Engineer: The target is small ribosomal subunit protein bS6 from Chloroflexota: MHNYELVYILQADLDEATLAATVDSIETLIKNSKGEIVKVDRWGKRHLAYPIRKMNEGYYVFISLQLNPNEVANIKRSLGYNEQVLRYLVVRVD

The starting nanobody, numbered sequentially, is: DVQLVESGGGLVQPGGSLRLSCAASGFTFSSYAMGWFRQAPGKEREFIGAINSSGGRTYYAVSEKGRFTISRDNSKNTLYLQMNSLRPEDTAVYYCAAGRDIRSLYIESGEIYWGQGTLVTVSS

Analyst: All structures and outcomes here are computed predictions, untested by experiment.

Engineer: What does Y59L in the binder's CDR2 do?

Analyst: It is predicted to be damaging. Tyrosine rests against target V91 and V93, while the smaller leucine reaches only V91. Binder R57 also loses target V93, so the ring may help organize this patch.

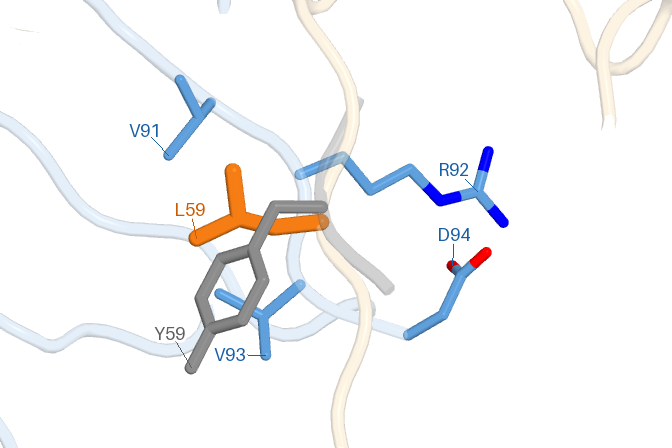
Y59L near target V91, R92, V93 and D94, with the old side chain gray, the new one orange and target residues blue. These views use one predicted model apiece and draw its polar contacts as dashes; the text goes by what most predictions agree on, which may be fewer bonds.

Engineer: And R103I+Y106R in CDR3?

Analyst: The pair is predicted to be severely damaging. R103 forms salt bridges with target E5 and D41, and Y106 hydrogen-bonds to E5 amid hydrophobic strand residues. The mutant cannot be placed reliably, and neither mutation can be singled out.

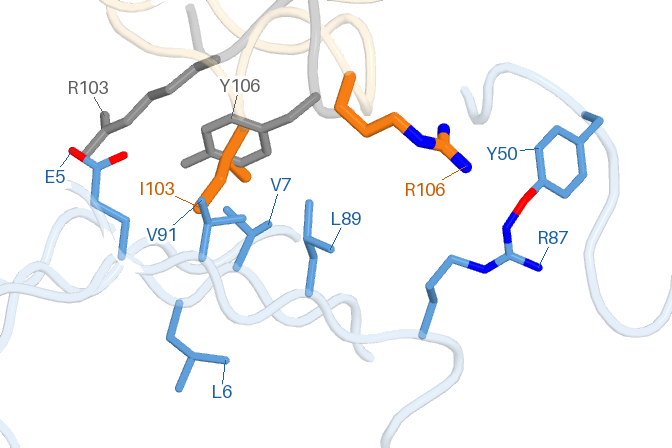
R103I+Y106R with target E5, V7, L89 and V91.

Engineer: What about R103F alone?

Analyst: Severely damaging too, the prediction says, with no dependable binding geometry. Phenylalanine could in principle cover target W43 and F62 as arginine does, but it cannot pair with the acids, which suggests the charge matters.

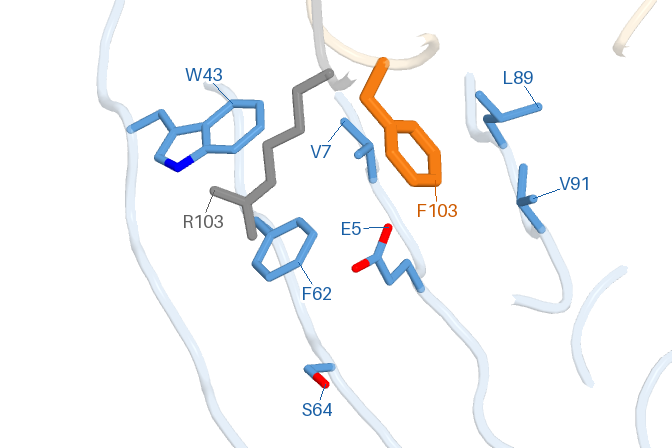
R103F with target E5, W43 and F62.

Engineer: How does S53G+R100T+I107Y fare?

Analyst: It is predicted to be strongly damaging. Binder S53 in CDR2 and R100 in CDR3 have no lasting contacts, whereas I107 nestles among target V7, W43, Y60 and F62. Tyrosine may crowd that site, but the mutant's placement is uncertain and the other mutations could alter the loops.

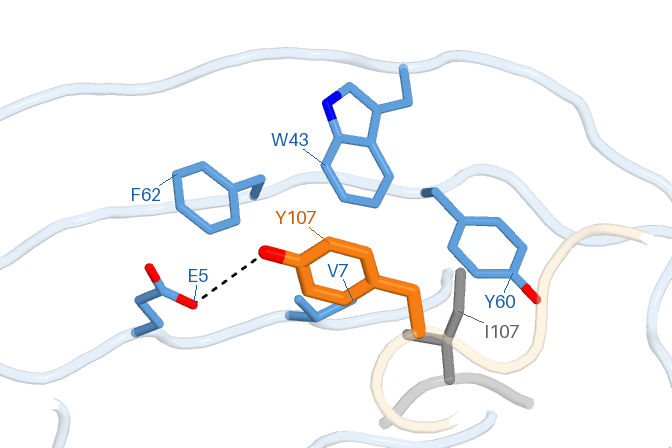
I107Y with target V7, W43, Y60 and F62.

Engineer: What happens with Y106W?

Analyst: The predicted effect is damaging. Tryptophan still lies against target E5, F62, L89 and V91, but loses the V7 contact and the hydrogen bond to E5. Tyrosine's size and hydroxyl seem to fit better.

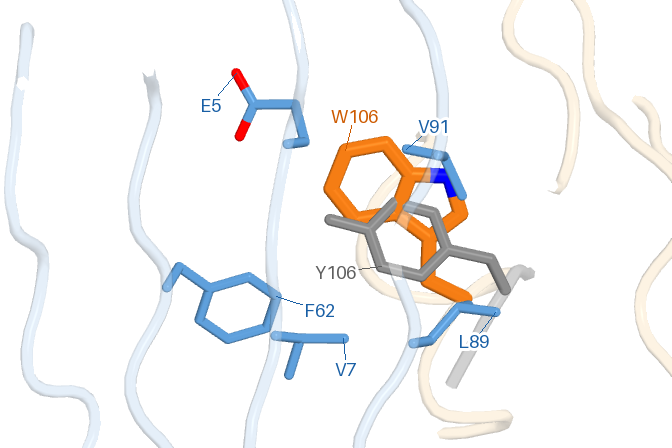
Y106W among target E5, V7, F62, L89 and V91.

Engineer: And T58K+Y59M+E108W?

Analyst: Together they are predicted to be damaging. Binder positions 58 and 59 keep their contacts, and W108 in CDR3 gains target Y50. However, binder R57 loses target V93, and framework V62 loses its backbone hydrogen bond to target V90, which may outweigh the gain.

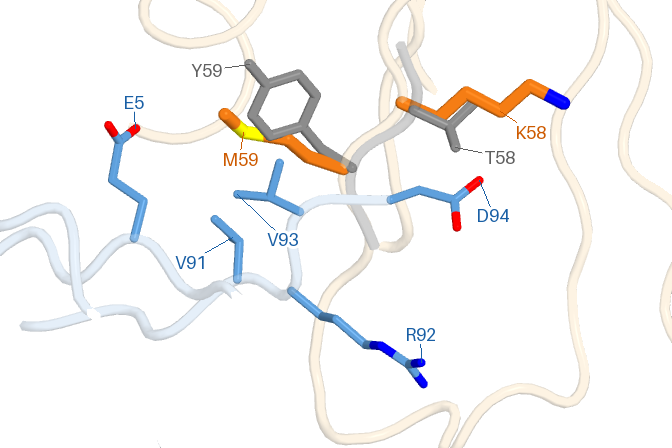
T58K+Y59M beside target V91, R92, V93 and D94.

Engineer: What does S104L do in CDR3?

Analyst: It is predicted to be advantageous and becomes the baseline. Serine has no stable contact, while leucine leans on target W43, although binder I107 loses that contact. A hydrophobic side chain plausibly suits the indole ring.

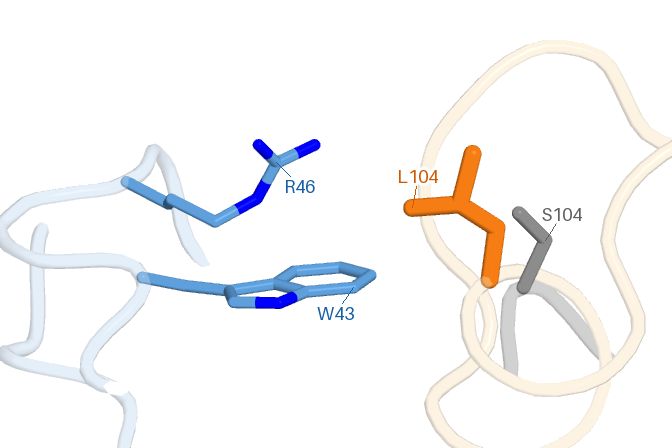
S104L near target W43 and R46.

Engineer: How about T28P+E108Q+G110Y on that baseline?

Analyst: The prediction is advantageous, and all three carry forward. Unlike glycine, Y110 lies along target H47, L48 and A49, hydrogen-bonding to the backbone of the latter two. Binder E111 gains a salt bridge to target R46. P28 in CDR1 stays off the interface and Q108 still only grazes target A49, but the trial isolates no single cause.

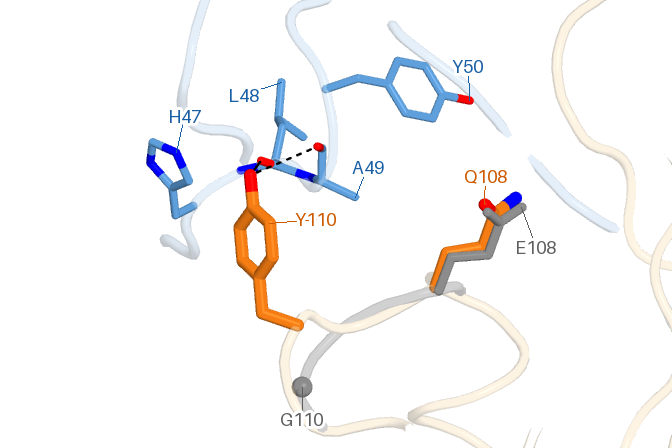
E108Q+G110Y with target H47, L48, A49 and Y50.

Engineer: What comes of Y59W+I107Y+S109Q?

Analyst: This set is predicted to be severely damaging. W59 keeps its partners, and Q109 meets target A49. Position 107 leaves target W43, which it touches again in this baseline, and F62, reaching instead toward I9, R87 and Y88. Leaving those aromatics may cost more than its new hydrogen bonds return, though the other mutations could contribute.

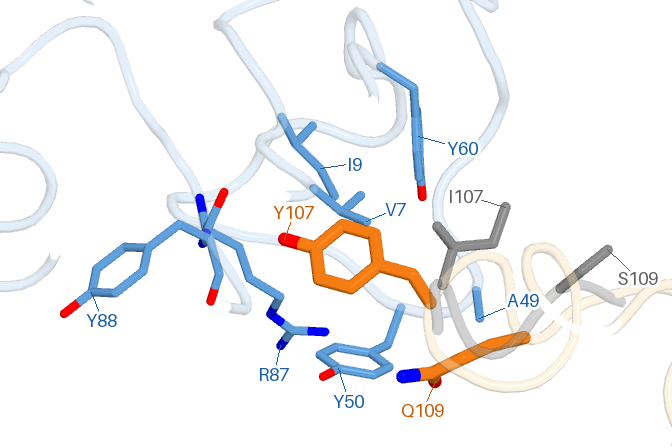
I107Y+S109Q with target I9, A49, Y60, R87 and Y88.

Engineer: And R57T in CDR2?

Analyst: It is predicted to be tolerated, with essentially no change, so the baseline stays. Arginine rests on target V93, while threonine only brushes V93 and D94. That packing appears dispensable.

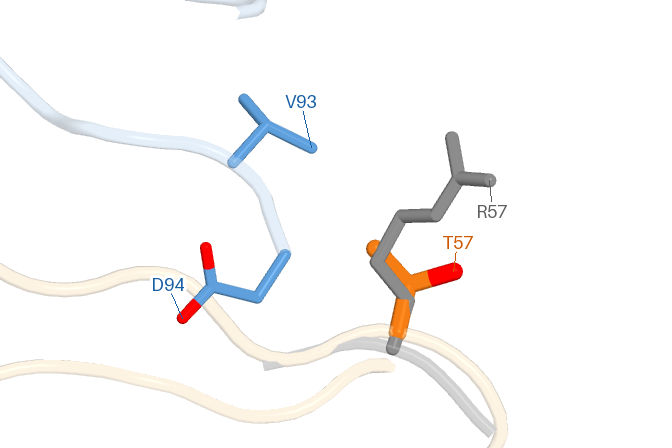
R57T beside target V93 and D94.

Engineer: What about R103Y+Y110F?

Analyst: The predicted result is strongly damaging. Y103 keeps target W43 and F62 but loses both salt bridges and a hydrogen bond to target S64. F110, lacking the hydroxyl, retains only target H47. The earlier R103F result makes the missing arginine the likelier cause.

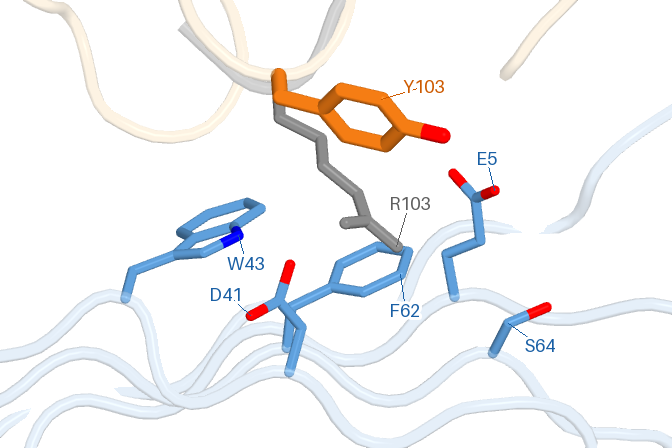
R103Y with target E5, D41, W43, F62 and S64.

Engineer: How does L104V compare?

Analyst: It is predicted to be damaging. Valine seems too short to reach target W43 as leucine does, and the salt bridge from binder E111 to target R46 also disappears.

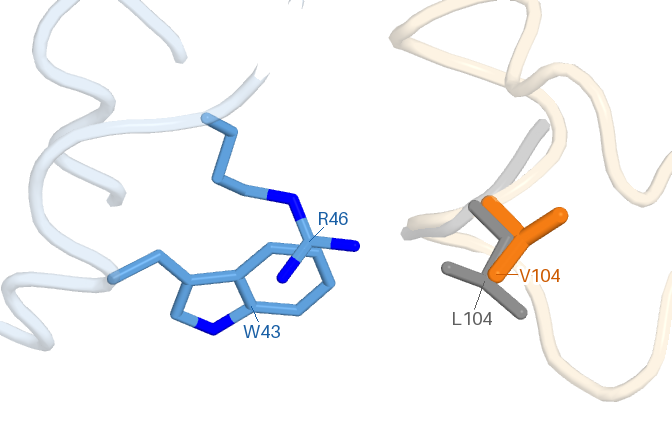
L104V near target W43 and R46.

Engineer: And L104D+Y110D?

Analyst: That pair is predicted to be tolerated, about level with the baseline, which is kept. D104 only skims target W43, D110 gives up the tyrosine's contacts, and the E111 salt bridge goes. The contacts do not explain why this fares better than L104V.

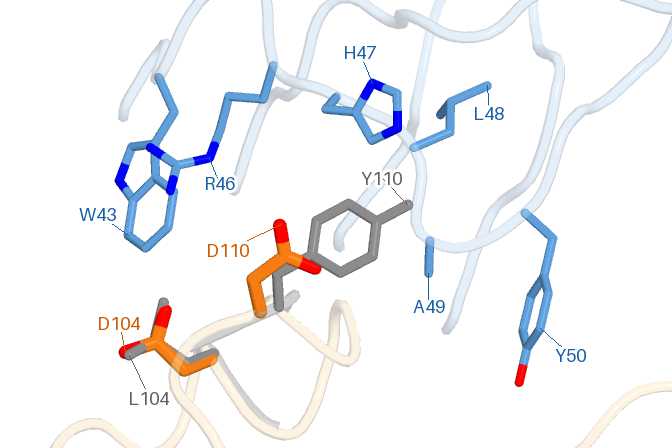
L104D+Y110D with target W43, R46, H47, L48 and A49.

Engineer: What does R103E do?

Analyst: Reversing the charge is predicted to be severely damaging. Of arginine's partners, glutamate keeps only target W43, and target E5 and D41 probably repel it. Binder L104 and I107 each lose an aromatic contact too.

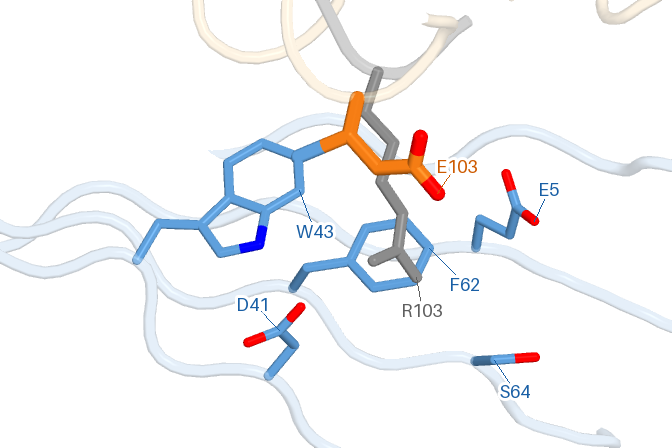
R103E with target E5, D41, W43, F62 and S64.

Engineer: How about T58M+I107E?

Analyst: The prediction is damaging. M58 preserves the backbone hydrogen bond to target D94. E107 loses target F62 and pairs with target R46, while binder E111 loses that partner. A charge may sit poorly on this aromatic patch, although its effect is not isolated.

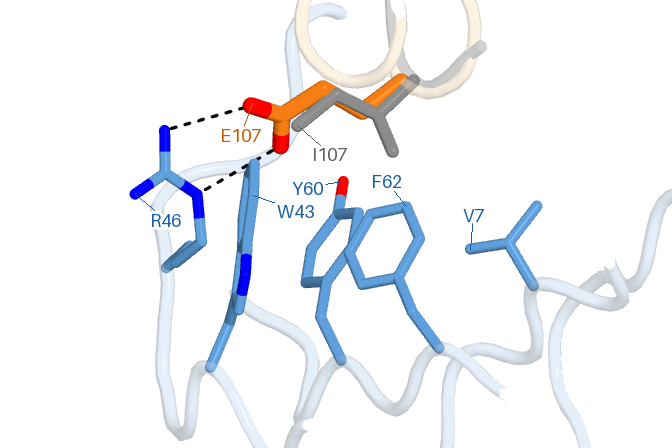
I107E with target W43, R46, Y60 and F62.

Engineer: And A33Y+S109G?

Analyst: These are predicted to be advantageous, and both are kept. Y33 in CDR1 makes no lasting contact, and G109, like serine, hardly reaches target R46. Elsewhere, framework E44 gains a hydrogen bond to target Y50 and I107 meets target R46, while Y59 loses target V91 and R103 nears the like-charged target K39. Glycine might let CDR3 settle differently, but either mutation could be responsible.

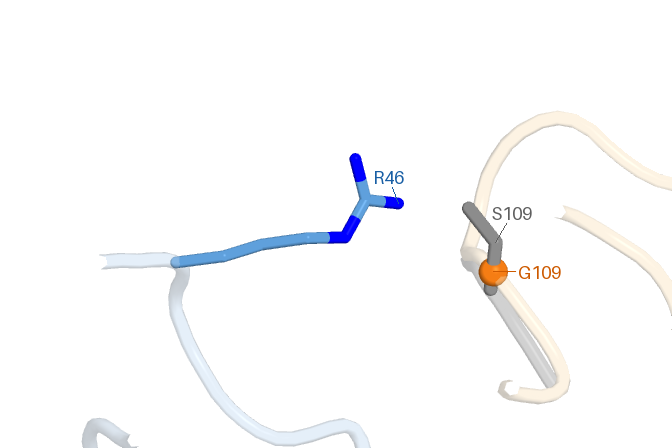
S109G beside target R46.

Engineer: Which design is best overall?

Analyst: The one carrying T28P+A33Y+S104L+E108Q+S109G+G110Y, predicted to be far better than the start, with a confidently modelled interface: DVQLVESGGGLVQPGGSLRLSCAASGFPFSSYYMGWFRQAPGKEREFIGAINSSGGRTYYAVSEKGRFTISRDNSKNTLYLQMNSLRPEDTAVYYCAAGRDIRLLYIQGYEIYWGQGTLVTVSS

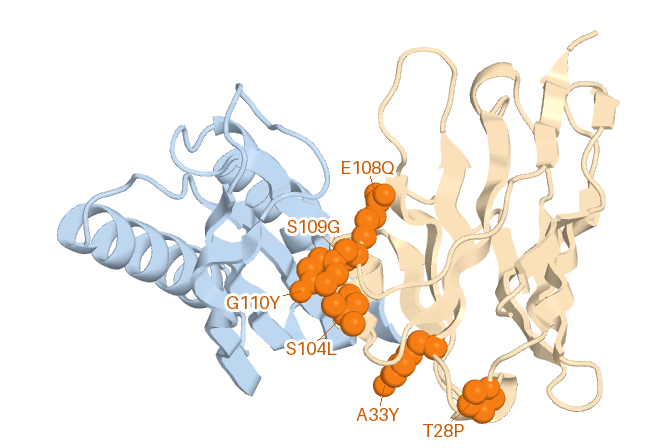
The final complex, with the target pale blue, the binder pale orange and side chains that differ from the start as orange spheres.

Engineer: What does this target want from a binder?

Analyst: The predictions favor a CDR3 with arginine at 103, near target D41 and over W43 and F62; tyrosine at 106, hydrogen-bonding to target E5; and a compact hydrophobic side chain such as isoleucine at 107, against target W43, Y60 and F62. Leucine at 104 beats serine and valine, though aspartate is tolerated alongside Y110D. Y110 seems optional and has no steady contact in the final model.

They also favor keeping the backbone hydrogen bonds from binder T58, Y60 and V62 to target D94, R92 and V90, along with V62's hydrophobic packing. Acidic binder residues E44 and E111 complement target R87 and R46.

They disfavor leucine at 59, tryptophan at 106 and, less certainly, tyrosine or glutamate at 107. Above all, they argue against replacing R103, since every variant lacking it is predicted to be severely damaging.